Target, a STAS domain-containing protein from Desulfobacula sp.: MEPSVSIKDITIKNINGKTVLGPVTSLTHKNCEQLERFFKNLLTKGVVDIVIDMKSVPLLDSCALELLVEMKNQLKKKGSDLIISDMNDVCTDILVCVKLINEFKIISTKKSRL

Starting minibinder, 83 residues: SILERLIEALEENPGSPGALYALMLDFARENNIKDPDEVQKSVMKEIEKYVKDEEAKEKILSLLQSKKFLEQFREYFRRLLEQ

Predicted complex (target, then binder):
Amino acid sequence: MEPSVSIKDITIKNINGKTVLGPVTSLTHKNCEQLERFFKNLLTKGVVDIVIDMKSVPLLDSCALELLVEMKNQLKKKGSDLIISDMNDVCTDILVCVKLINEFKIISTKKSRL
Amino acid sequence: SILERLIEALEENPGSPGALYALMLDFARENNIKDPDEVQKSVMKEIEKYVKDEEAKEKILSLLQSKKFLEQFREYFRRLLEQ
Repeated sequence: MEPSVSIKDITIKNINGKTVLGPVTSLTHKNCEQLERFFKNLLTKGVVDIVIDMKSVPLLDSCALELLVEMKNQLKKKGSDLIISDMNDVCTDILVCVKLINEFKIISTKKSRL
Repeated sequence: SILERLIEALEENPGSPGALYALMLDFARENNIKDPDEVQKSVMKEIEKYVKDEEAKEKILSLLQSKKFLEQFREYFRRLLEQ
């Protein structure tokens, strides 16, 4: 069976030798399976330099948090680490509140302070 | 579990909206609720039952009743249902 998936989309880009996965809406139980599928496919191809671009992600749920932790653990097993970029204040607050903020390598692509 | 951490985070940081938004989305999924106003009412009942720290409880309930908070939650939930 080949189910037709109506994608509300996760972008994939190569930038400076890194593979960048960019969810375009909240990362929740509705799309975590798709993100996980892209991630696992990258691992089977030997890709370990992976960034999750969060600039278009307004909110996370518990499924998303569990997936991010699992992706980090899998990359650590391969001698790499997960990079998360451009989280908004709401998502950052969630990570701080659940005491996961220090578990991730979080970067900013330099935003104005306005 | 991460869900348990969200519940604990609410008790420790009752004025922080992020954890409350995430909990409301999780609650709606687990109870198959499609109406954000029903989610809000049901979560208030759960907060009344299960949060023991009275000061934390009052802050969480106040946030749940905030117009600005609910408008933002309705937008998150509307977009979630469009997926």

The site on the target includes a largely hydrophobic helical surface (Leu65, Ile94, Cys97, Val98, Leu100) with polar Ser62, Glu66 and Asp93, and loops bearing Thr28, His29, Lys30, Pro58 and Leu59. All structures and outcomes here are computed predictions, untested by experiment. Each candidate is made from, and compared with, the best design so far, called the reference.

In the binder's first helix, Leu6 rests against target Ser62 and Val98. What does L6I do?

Result: The candidate scores below the reference and cannot be placed reliably on the target. Isoleucine branches closer to the backbone, which may fit less well in this version of the interface.

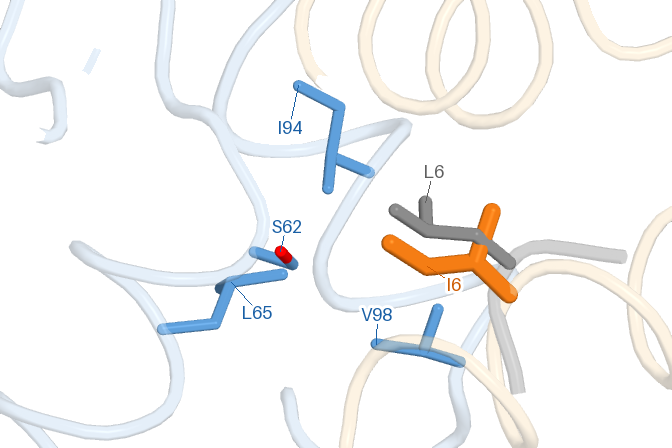
L6I beside target Ser62, Leu65, Ile94 and Val98, with the old side chain gray, the new one orange and target residues blue. Here and below, any dashes link polar atoms that lie close in one sampled model; some don't hold up in repeat predictions, and the text doesn't count them.

Binder Asp26, in helix 2, hydrogen-bonds to the backbone and side chain of target Ser62, close to the like-charged Asp61. How does D26E fare?

Result: The predicted effect is strongly negative, and the binding mode becomes uncertain. Glutamate keeps the charge, but its extra carbon probably carries the carboxylate out of position for those bonds.

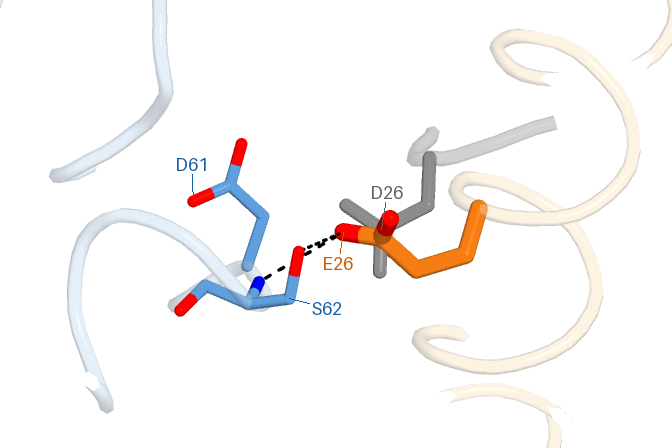
D26E with target Asp61 and Ser62.

Binder Pro17 in helix 2 grazes target Asp93, while binder Tyr76 in helix 5 lies against target Pro58 and Leu59. What follows from P17A+Y76I?

Result: It scores far below the reference, with no dependable placement. Losing the aromatic ring is a plausible cause, though the two swaps are not separated.

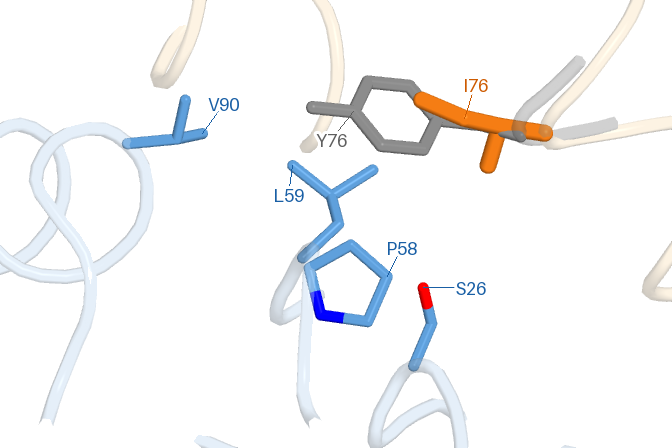
Y76I with target Ser26, Pro58, Leu59 and Val90.

What if Y76H alone changes the ring that covers target Pro58 and Leu59?

Result: The predicted effect is large and negative, leaving the complex ill-defined. Histidine is smaller and more polar, and probably covers these nonpolar side chains poorly.

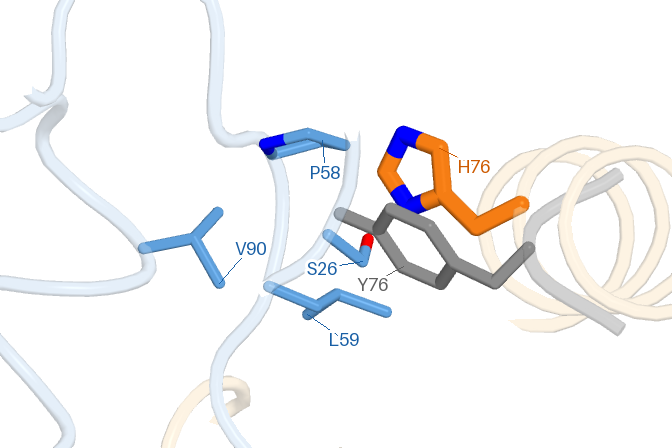
Y76H near target Ser26, Pro58, Leu59 and Val90.

Leu25, in the binder's second helix, contacts target Leu59. What comes of L25I?

Result: This candidate scores above the reference and replaces it. Ile25 keeps target Leu59 and also meets Asp61, so its different branching may follow this loop more closely.

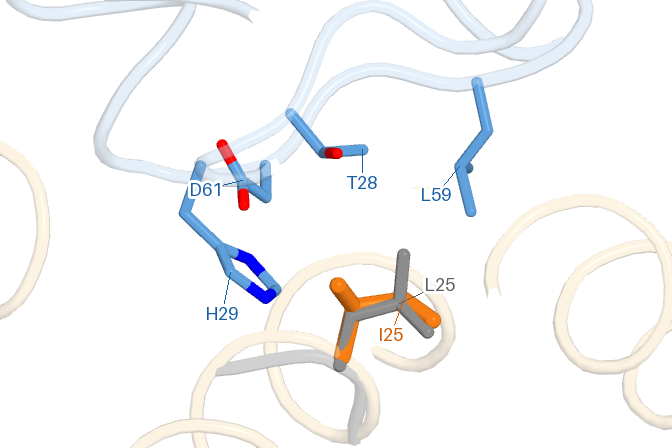
L25I with target Thr28, His29, Leu59 and Asp61.

Binder Ala22, also in helix 2, makes only glancing contact with target Leu60, Asp61 and Ile94. How does A22G compare?

Result: It falls far below the reference, without a trustworthy docked position. The methyl group may fill a small space, or glycine's flexibility may loosen this helix.

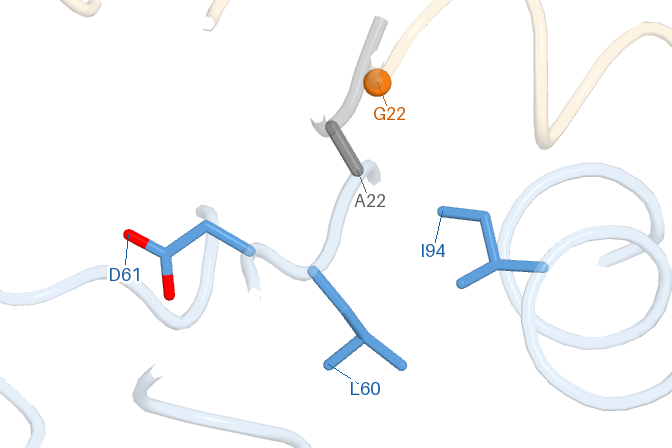
A22G with target Leu60, Asp61 and Ile94.

Near the start of helix 1, binder Ile2 touches target Ser62, Leu65 and Glu66. What does I2M change?

Result: The predicted effect is positive, and the swap is carried forward. Met2 keeps those partners, reaches target Leu100 and forms a backbone hydrogen bond to Glu66. Binder Arg5 now meets target Leu100 too. A longer, flexible side chain seems to suit this hydrophobic patch.

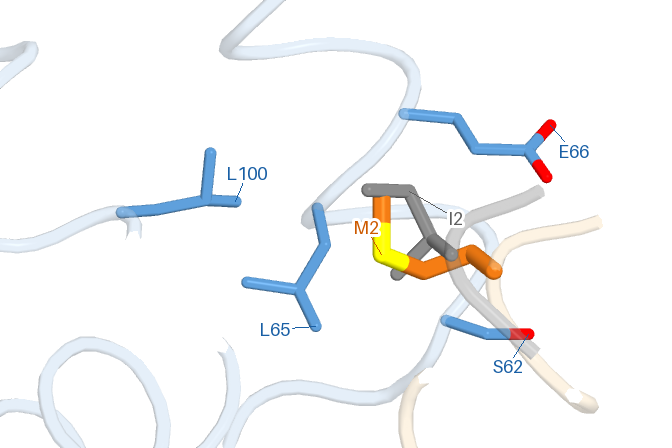
I2M with target Ser62, Leu65, Glu66 and Leu100.

Binder Tyr21 in helix 2 leans on target Leu59, and binder Tyr76 on target Pro58 and Leu59. What happens with Y21L+Y76F?

Result: The pair scores far below the reference. Both new residues keep their partners, while binder Leu80 loses target His29. That modest change hardly explains so large a drop.

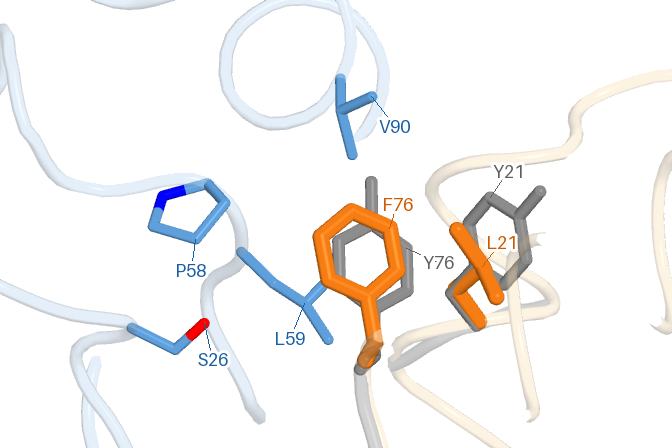
Y21L and Y76F with target Ser26, Pro58, Leu59 and Val90.

In helix 1, binder Arg5 hydrogen-bonds to the backbone of target Val98 and lies against Val98 and Leu100. How does R5M+Y76L fare, which also replaces the ring on target Pro58 and Leu59?

Result: The predicted effect is strongly negative, and no reliable arrangement emerges. Methionine cannot donate arginine's hydrogen bond and leucine lacks a flat ring; either loss could be responsible.

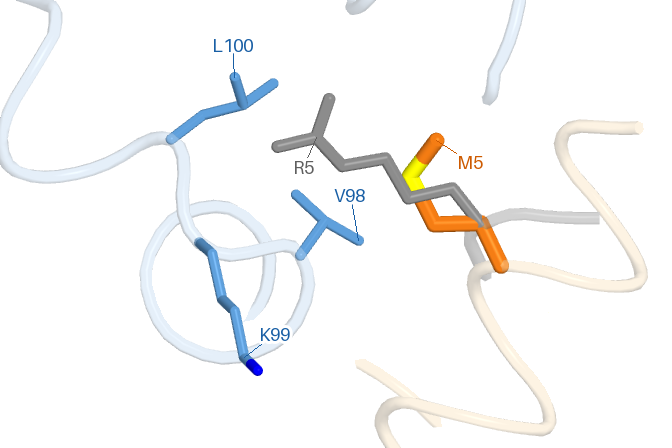
R5M with target Val98, Lys99 and Leu100.

Binder Arg29 in helix 2 touches target His29, and binder Leu80 in helix 5 touches target Thr28, His29 and Lys30. What does R29I+L80F do?

Result: It scores below the reference. Ile29 retains target His29, whereas Phe80 gives it up. Binder Phe80 and Leu81 form backbone hydrogen bonds to target Lys30, and binder Ile25 loses target Asp61. Neither swap can be blamed alone.

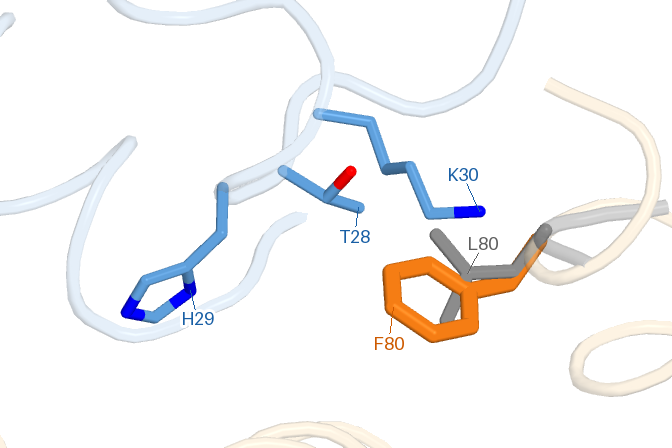
L80F with target Thr28, His29 and Lys30.

Binder Leu3 in helix 1 just brushes target Ser62, and binder Tyr76 covers target Pro58 and Leu59. What is the effect of L3F+Y76M?

Result: The candidate lands far below the reference. Phe3 stays peripheral, Met76 loses target Pro58, and binder Arg5, Ile25 and Leu80 also shed contacts, despite some gains elsewhere. This again suggests that the ring at 76 matters, without isolating it.

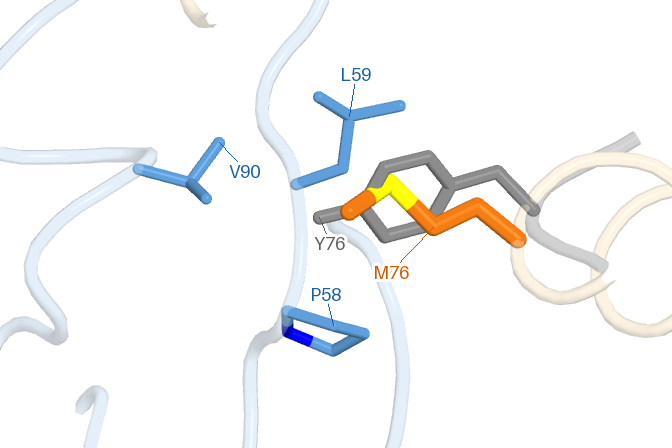
Y76M with target Pro58, Leu59 and Val90.

On its own, Y76F removes the hydroxyl from the ring lying on target Pro58 and Leu59. How does it score?

Result: Below the reference. Phe76 keeps both partners; elsewhere, binder Ile25 gains contact with target Leu59 and binder Leu80 loses target His29, hinting at a subtle shift in seating. Y21L+Y76F drops further from the same reference, so Y21L probably carries its own cost.

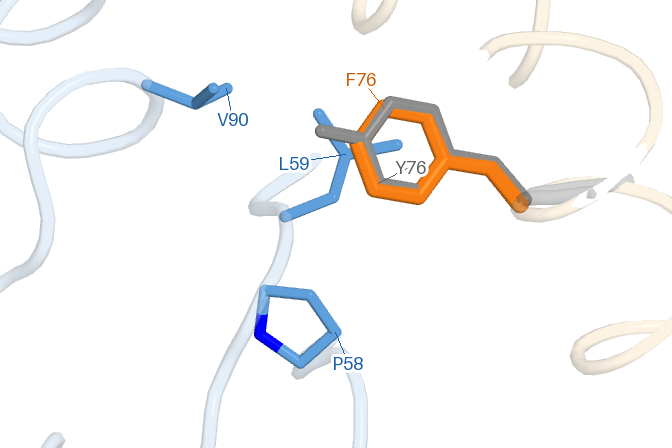
Y76F with target Pro58, Leu59 and Val90.

Ile47, in the binder's third helix, has no lasting contact with the target. What does I47V do?

Result: The predicted effect is neutral, and the reference stays. Val47 is likewise off the interface, and the fold apparently tolerates the smaller side chain.

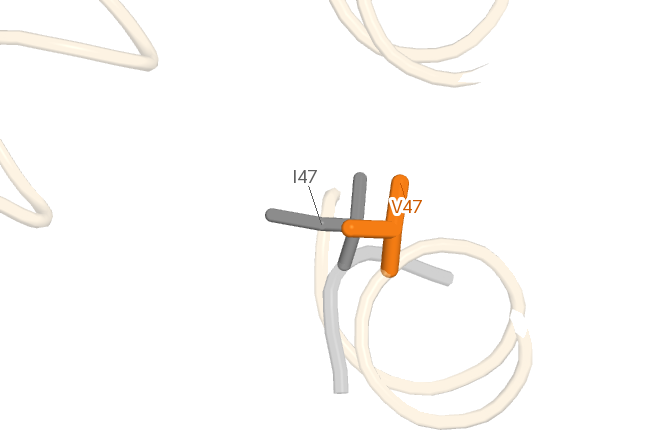
I47V, with no target residue near enough to draw.

Binder Pro17 skims target Asp93, and binder Arg29 rests on target His29. How does P17K+R29Y compare?

Result: It scores above the reference, and both swaps are kept. Lys17 still only skims target Asp93, so a salt bridge is not evident, and Tyr29 lies against target His29. Binder Leu80 trades target His29 for a backbone hydrogen bond to Lys30, which binder Gln83 stops touching. Ring-to-ring packing may help, but the credit cannot be divided.

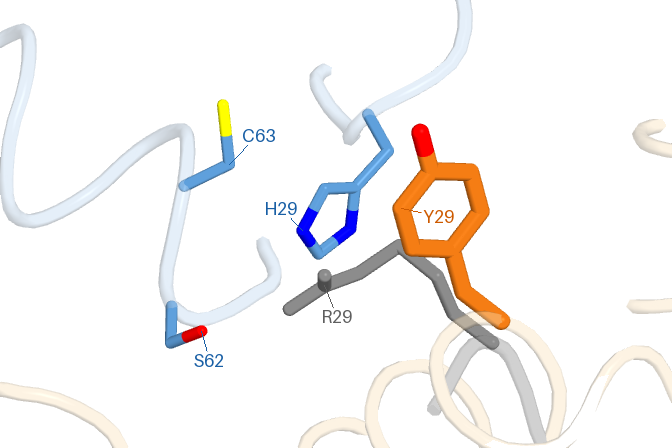
R29Y with target His29, Ser62 and Cys63.

Binder Gly18 in helix 2 makes a backbone hydrogen bond to target Asp93, while binder Leu80 engages target Thr28 and Lys30. What follows from G18M+L80Y?

Result: The predicted effect is strongly negative, with the binder's position unresolved. A long side chain at 18 could block the close approach to target Asp93, although Tyr80 may contribute.

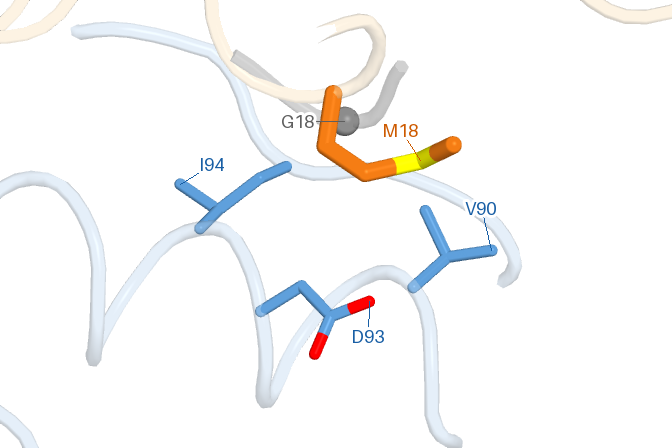
G18M with target Val90, Asp93 and Ile94.

Ser16, in the binder loop before helix 2, hydrogen-bonds to target Asp93. What happens with S16T?

Result: This candidate scores far below the reference. Thr16 touches target Cys97 but loses the hydrogen bond, perhaps because its methyl group turns the hydroxyl away. Binder Asn13 also leaves target Cys97, and binder Met2 loses its bond to target Glu66.

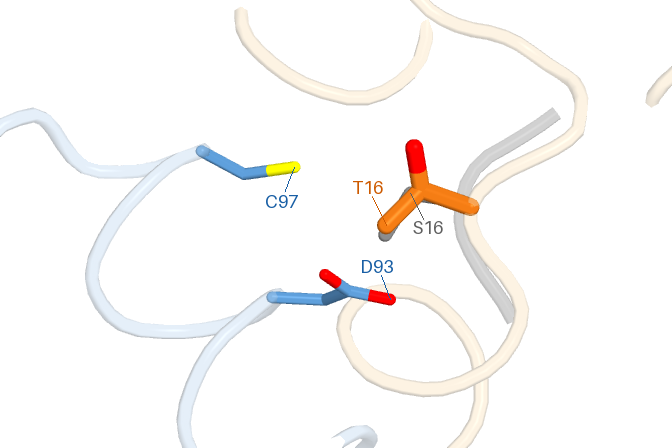
S16T with target Asp93 and Cys97.

Binder Ala9 in helix 1 sits against target Cys97 and Val98, and binder Leu80 against target Thr28 and Lys30. What does A9G+L80F do?

Result: The predicted effect is positive, making this the reference. Gly9 only grazes target Cys97, and Phe80 keeps leucine's contacts. Binder Asn13 and Ile25 lose some packing, but binder Gln83 gains hydrogen bonds to target Thr28 and the Ser26 backbone and returns to Lys30. A better-seated tail may explain the gain, though neither swap is tested alone.

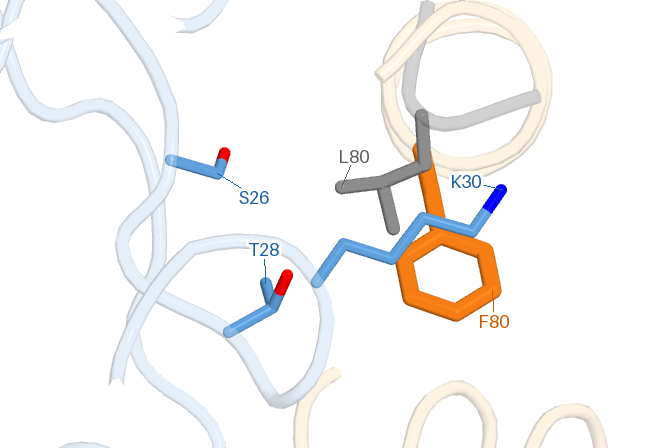
L80F with target Ser26, Thr28 and Lys30.

In this reference, binder Tyr76 still lies on target Pro58 and Leu59. How does Y76F fare here?

Result: It scores about level and is not adopted. Phe76 keeps both partners and adds target Val90. Since the same swap was unfavorable earlier, the hydroxyl's value seems to depend on its surroundings.

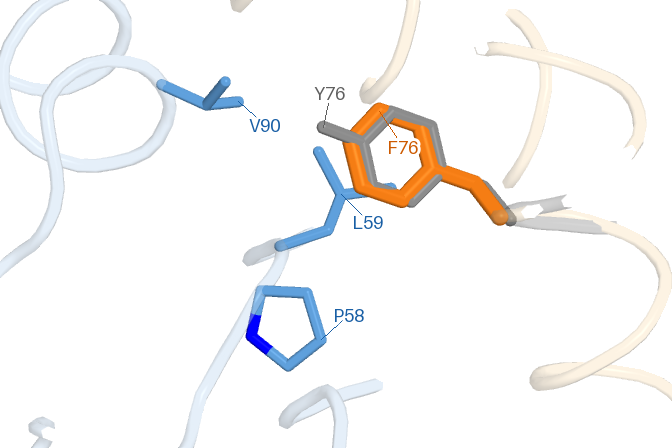
Y76F beside target Pro58, Leu59 and Val90.

Binder Leu6 now contacts just target Val98. What does L6I do in this setting?

Result: There is little predicted change, and Leu6 stays. Ile6 touches target Ser62, Leu65 and Val98 without a net benefit. The intervening swaps may accommodate a shape that the starting design did not.

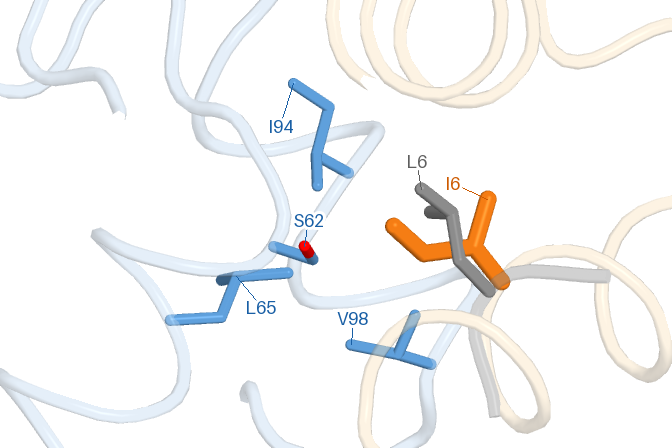
L6I with target Ser62, Leu65, Ile94 and Val98.

The best design carries I2M+A9G+P17K+L25I+R29Y+L80F, scores far above the start and has a confidently predicted interface: SMLERLIEGLEENPGSKGALYALMIDFAYENNIKDPDEVQKSVMKEIEKYVKDEEAKEKILSLLQSKKFLEQFREYFRRFLEQ

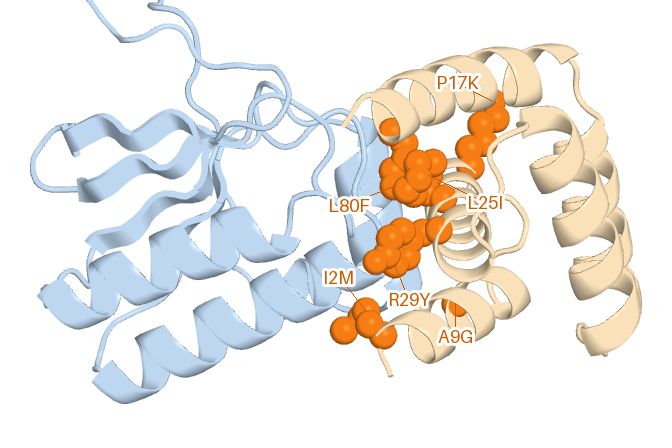
The final complex, with the target pale blue, the binder pale orange and side chains that differ from the start as orange spheres.

The predictions favor a binder with compact, precisely placed polar anchors: Ser16 and the backbone at 17 and 18 for target Asp93, and Asp26 for target Ser62. In the best design, binder Arg5 also bonds to the backbone of target Val98, binder Glu12 forms a salt bridge with target Lys99, and binder Gln83 bonds to target Ser26 and Thr28.

Around those anchors, they favor a long, flexible methionine at binder position 2 for target Leu65 and Leu100, an aliphatic residue at 6 for target Val98, and isoleucine at 25. Aromatic rings suit the target's loops, with binder Tyr21 and Tyr76 covering target Leu59; phenylalanine serves at 76 only in some settings. Binder Tyr29 on target His29 and binder Phe80 on target Thr28 and Lys30 fit this pattern, though each is supported only as part of a pair.

The predictions argue against lengthening binder Asp26, branching Ser16, trimming Ala22 to glycine or putting histidine at 76. Less directly, paired swaps warn against bulk at 18 and nonaromatic residues at 21 or 76.